Engineer: The target is 3-oxoacyl-ACP synthase: MKKTDSCTIEHSKITVNDALIFESQSETFHDFAKEAYKNLEISYPKFHKMDNLSKLAFLAAEMILKDENHSRTAVVFANRSSSLDTDFKYQESINSQENYFPSPAVFVYTLPNICVGEISIKHKMQTENAFFVLDEFDENFLNDYAEQILLSGKAEKVLCGWTELYQDNYKAFVYLLTL

The starting design is a 64-residue minibinder: MKLIDNFESDPQKDFEKIKEQLDKKFEKFSEKILKILGDSEEVRKGLEKYKKEIYEIFEDRILN

How does it sit?

Analyst: Every structure and binding outcome here is a prediction, with no measurement behind it. The binder lays two helices across the target's stretch from Tyr100 to Ile114. From the first, Leu22, Phe26 and Phe29 gather around target Phe107. From the second, Tyr50, Ile54 and Ile57 cover target Pro104. A binder strand and loop lie near target Thr127 and Glu128.

Engineer: What does Gly46Gln do in the binder's second helix?

Analyst: Predicted affinity is higher, and this variant becomes the parent sequence. Both residues only graze target Phe101, so contacts don't explain the gain. Glutamine may steady the helix better than flexible glycine.

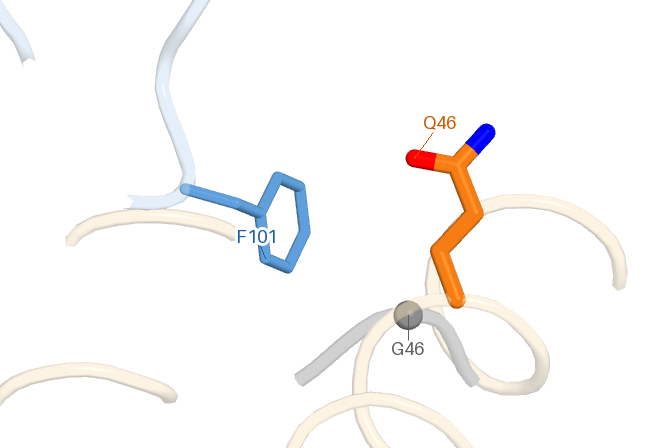
Gly46Gln beside target Phe101, with the old residue in gray, the new in orange and the target in blue. In every panel, a dashed line is a polar contact in that particular model; some don't hold up in repeat predictions, and the text doesn't count them.

Engineer: And Lys25Gln, in the first helix?

Analyst: The calculation disfavors it, so lysine stays. Lysine lies against target Phe107, Thr110 and Leu111 and hydrogen-bonds to Thr110. Glutamine keeps only Phe107, probably for lack of reach.

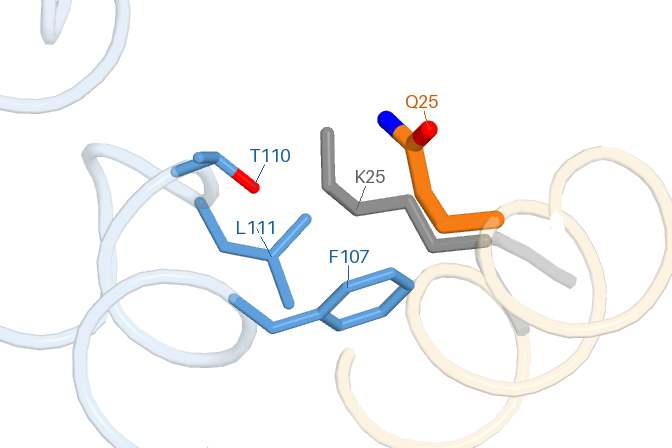
Lys25Gln with target Phe107, Thr110 and Leu111.

Engineer: How about Phe58Leu, in the second helix?

Analyst: This is expected to be a stronger binder, and it is carried forward. Phenylalanine presses against target Val108 and Ile114, which leucine merely brushes. However, binder Phe7, Ser9 and Pro11 gain contacts with target Asn113, Gln126 and Ile121, respectively. The smaller side chain may let the binder settle closer elsewhere.

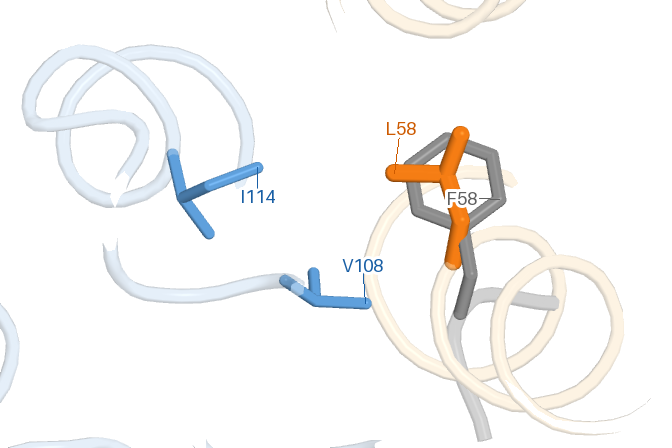
Phe58Leu with target Val108 and Ile114.

Engineer: What about Glu53Leu, on the same helix?

Analyst: The predicted effect is negative, and glutamate remains. Either residue meets target Pro104, so the added hydrophobicity brings no new partner, while binder Ile62 loses target Ile121.

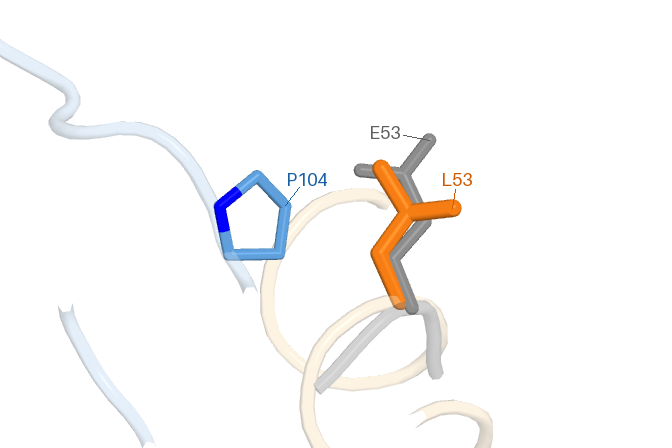
Glu53Leu beside target Pro104.

Engineer: Back at position 46, how does Gln46Val fare?

Analyst: Predicted affinity is lower, so glutamine is kept. Valine makes fuller contact with target Phe101, but binder Ile33 loses that ring. Valine, like glycine, suits helices less than glutamine does, which could account for both results here.

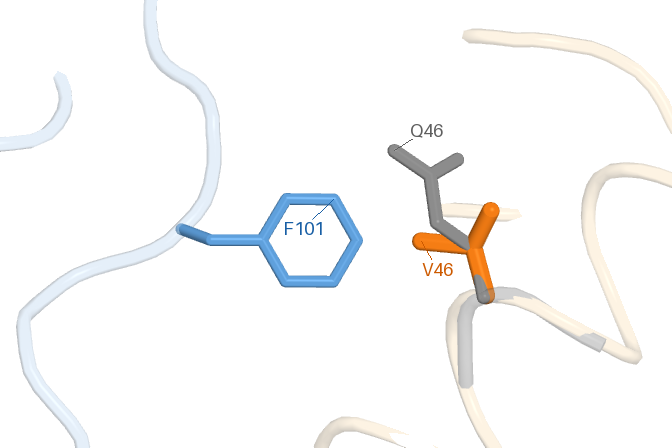
Gln46Val beside target Phe101.

Engineer: And Met1Leu, at the binder's N-terminus?

Analyst: It is expected to be a weaker binder and is set aside. Methionine spans target Phe132, Leu134 and Phe141, whereas leucine reaches only Phe141. A long, flexible chain seems to fit this hydrophobic patch better.

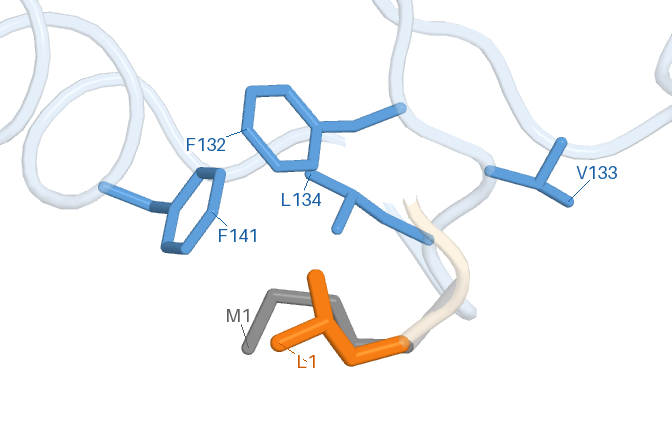
Met1Leu with target Phe132, Val133, Leu134 and Phe141.

Engineer: What happens with Ser9Phe, in the binder's loop?

Analyst: Predicted affinity is about the same, and the parent sequence stands. Both residues touch target Gln126 and Thr127, but phenylalanine gives up a backbone hydrogen bond with Thr127. Its larger surface may offset that loss.

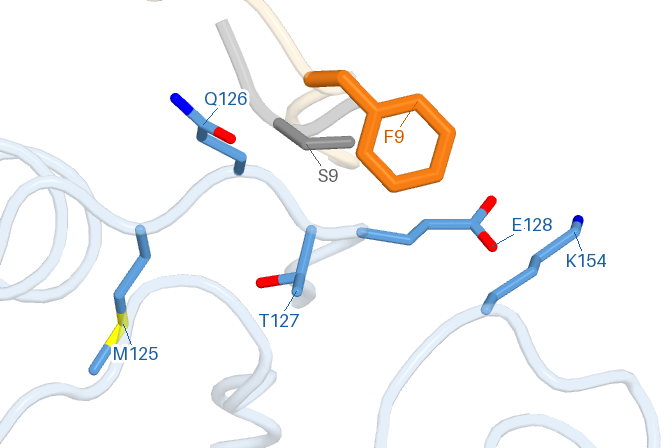
Ser9Phe with target Met125, Gln126, Thr127 and Glu128.

Engineer: How does Ile54Phe do, in the second helix?

Analyst: It is disfavored by the calculation and dropped. The ring keeps isoleucine's partners, target Pro104 and Phe107, but binder Phe29 shifts from target Phe107 to Tyr90 and Ile94. Binder Gln21 also loses its hydrogen bond to target Asn113. The extra bulk probably displaces neighbors.

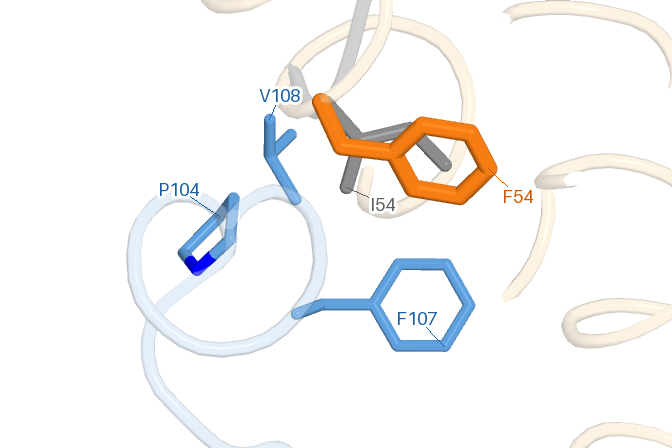
Ile54Phe with target Pro104, Phe107 and Val108.

Engineer: And Lys25Val?

Analyst: Predicted affinity is far lower, so lysine stays again. Like glutamine, valine holds target Phe107 but loses Thr110 and Leu111. Its still shorter reach and poor fit to a helix may explain the larger penalty.

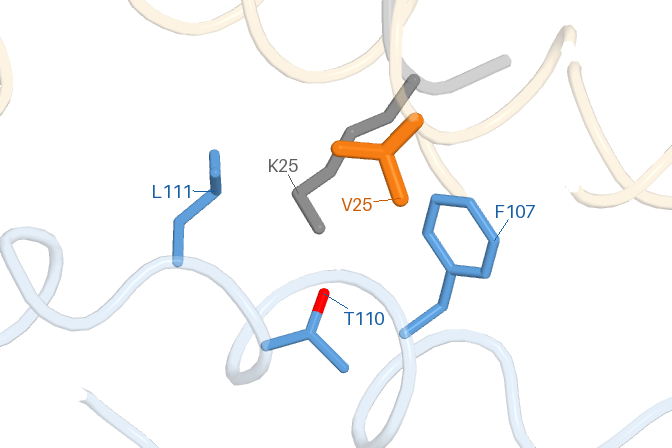
Lys25Val with target Phe107, Thr110 and Leu111.

Engineer: What does reversing a charge with Glu8Lys do on the binder's strand?

Analyst: The predicted effect is roughly neutral, and the replacement isn't kept. In the parent sequence, glutamate only skims target Thr127 and Glu128. Lysine forms a salt bridge with Glu128 but sits near target Lys154, so attraction and repulsion may cancel.

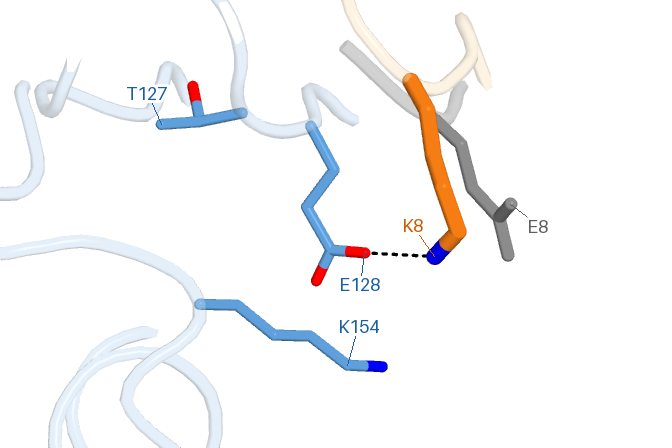
Glu8Lys with target Thr127, Glu128 and Lys154.

Engineer: How about Tyr50Phe, in the second helix?

Analyst: The calculation has no clear preference, so tyrosine remains. Phenylalanine loses the hydrogen bond to the backbone of target Pro102 but still covers Phe101, Pro102, Pro104 and Phe107. The ring appears to matter more than the hydroxyl.

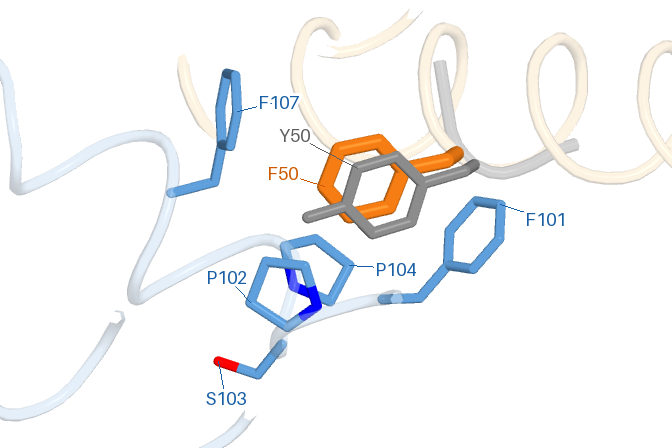
Tyr50Phe with target Phe101, Pro102, Pro104 and Phe107.

Engineer: And Asp14Met, in the first helix?

Analyst: The predicted effect is positive, giving a new parent sequence. Aspartate hardly reaches target Ser120 and Asn129, while methionine rests on target Gly117. Glycine leaves room on a helix surface, which a flexible, nonpolar chain can plausibly fill. Binder Asn6 also trades hydrogen bonds to target Glu128 and Tyr145 for contact with Ala130.

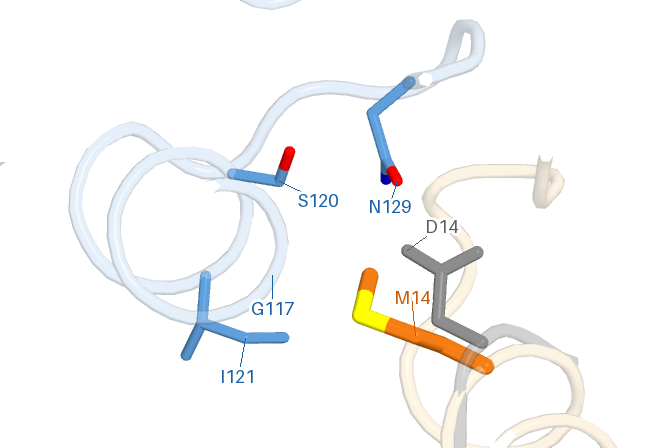
Asp14Met with target Gly117, Ser120, Ile121 and Asn129.

Engineer: What does Ser9Phe do in this parent sequence?

Analyst: Here it is expected to be a weaker binder, so serine is retained. Serine now touches target Met125, Gln126 and Thr127 and hydrogen-bonds to the backbones of Thr127 and Glu128. Phenylalanine loses Met125 and both bonds, and binder Asp5 and Phe7 lose backbone pairing with target Phe131 and Asn129. There seems to be more to disrupt than before.

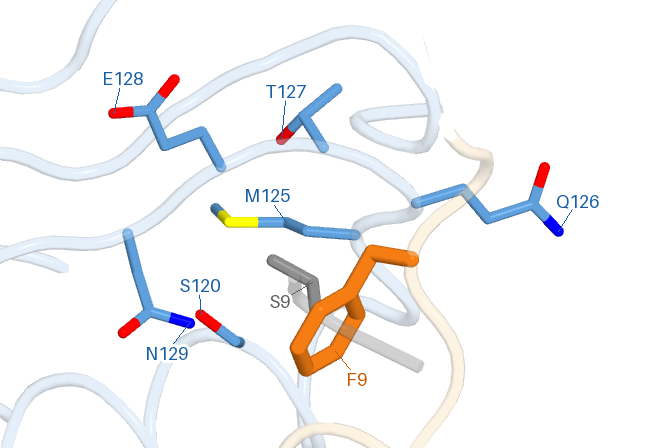
Ser9Phe with target Met125, Gln126, Thr127, Glu128 and Asn129.

Engineer: What about Ile18Phe, in the first helix?

Analyst: The calculation favors it, and it joins the parent sequence. Isoleucine meets only target Ile114, whereas phenylalanine spreads over Leu111, Asn113, Ile114 and Gly117, apparently filling spare room. Binder Phe7 and Ser9 also gain hydrogen bonds to target Asn129.

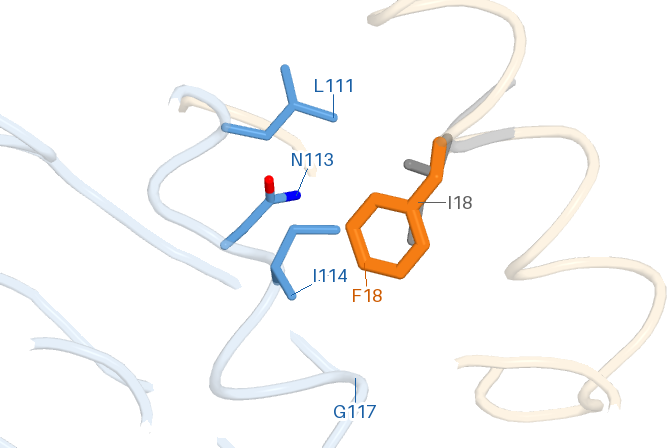
Ile18Phe with target Leu111, Asn113, Ile114 and Gly117.

Engineer: And Leu58Ala?

Analyst: The predicted effect is strongly negative, so leucine stays. Leucine lightly touches target Val108 and Ile114, and alanine grazes only Val108. Binder Arg61 loses a hydrogen bond to the backbone of target Lys46 and approaches the like-charged Lys49. The direct contacts hardly explain so large a drop, but alanine may leave a cavity where phenylalanine is too bulky.

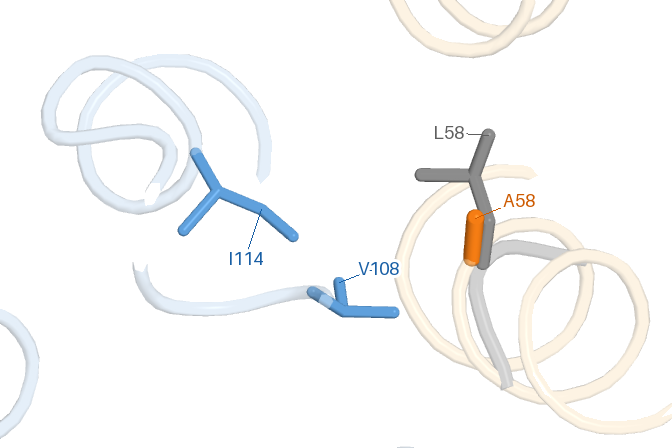
Leu58Ala with target Val108 and Ile114.

Engineer: Which design ranks highest overall?

Analyst: The variant with Asp14Met+Ile18Phe+Gly46Gln+Phe58Leu. Its predicted affinity is far higher than the starting design's, and its interface is modelled with confidence.

Its sequence is: MKLIDNFESDPQKMFEKFKEQLDKKFEKFSEKILKILGDSEEVRKQLEKYKKEIYEILEDRILN

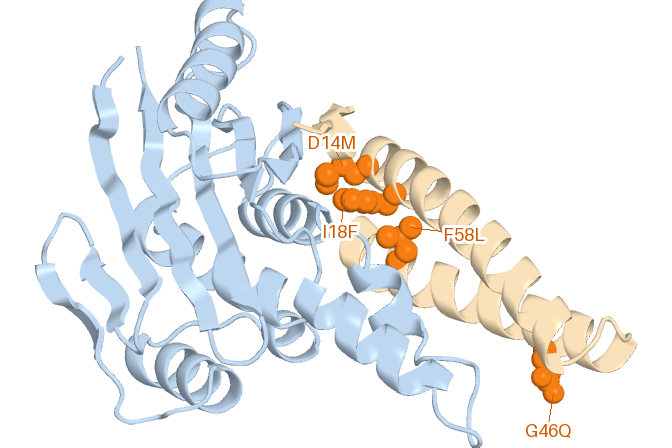
The whole complex, with the target in pale blue, the binder in pale orange and the side chains of Asp14Met+Ile18Phe+Gly46Gln+Phe58Leu as orange spheres.

Engineer: So what does this target want from a binder?

Analyst: The predictions favor hydrophobic cover from target Tyr100 to Ile121, centered on Phe101, Pro104 and Phe107, together with backbone pairing along target Asn129 to Val133.

On the binder, that means aromatic rings at 18 and 50, methionine at 1 and 14, and medium aliphatic chains at 54 and 58. Leu22, Phe26 and Phe29 surround target Phe107, though no variant tests them. Position 25 does best with lysine's long reach, 46 with helix-friendly glutamine, and 9 with a small serine that preserves the nearby hydrogen bonds.

The calculation argues against shortening binder residues 1 or 25, adding bulk at 9 or 54, and going much larger or smaller than leucine at 58. It also disfavors leucine at 53 and valine at 46, where extra hydrophobicity reaches no new target residue.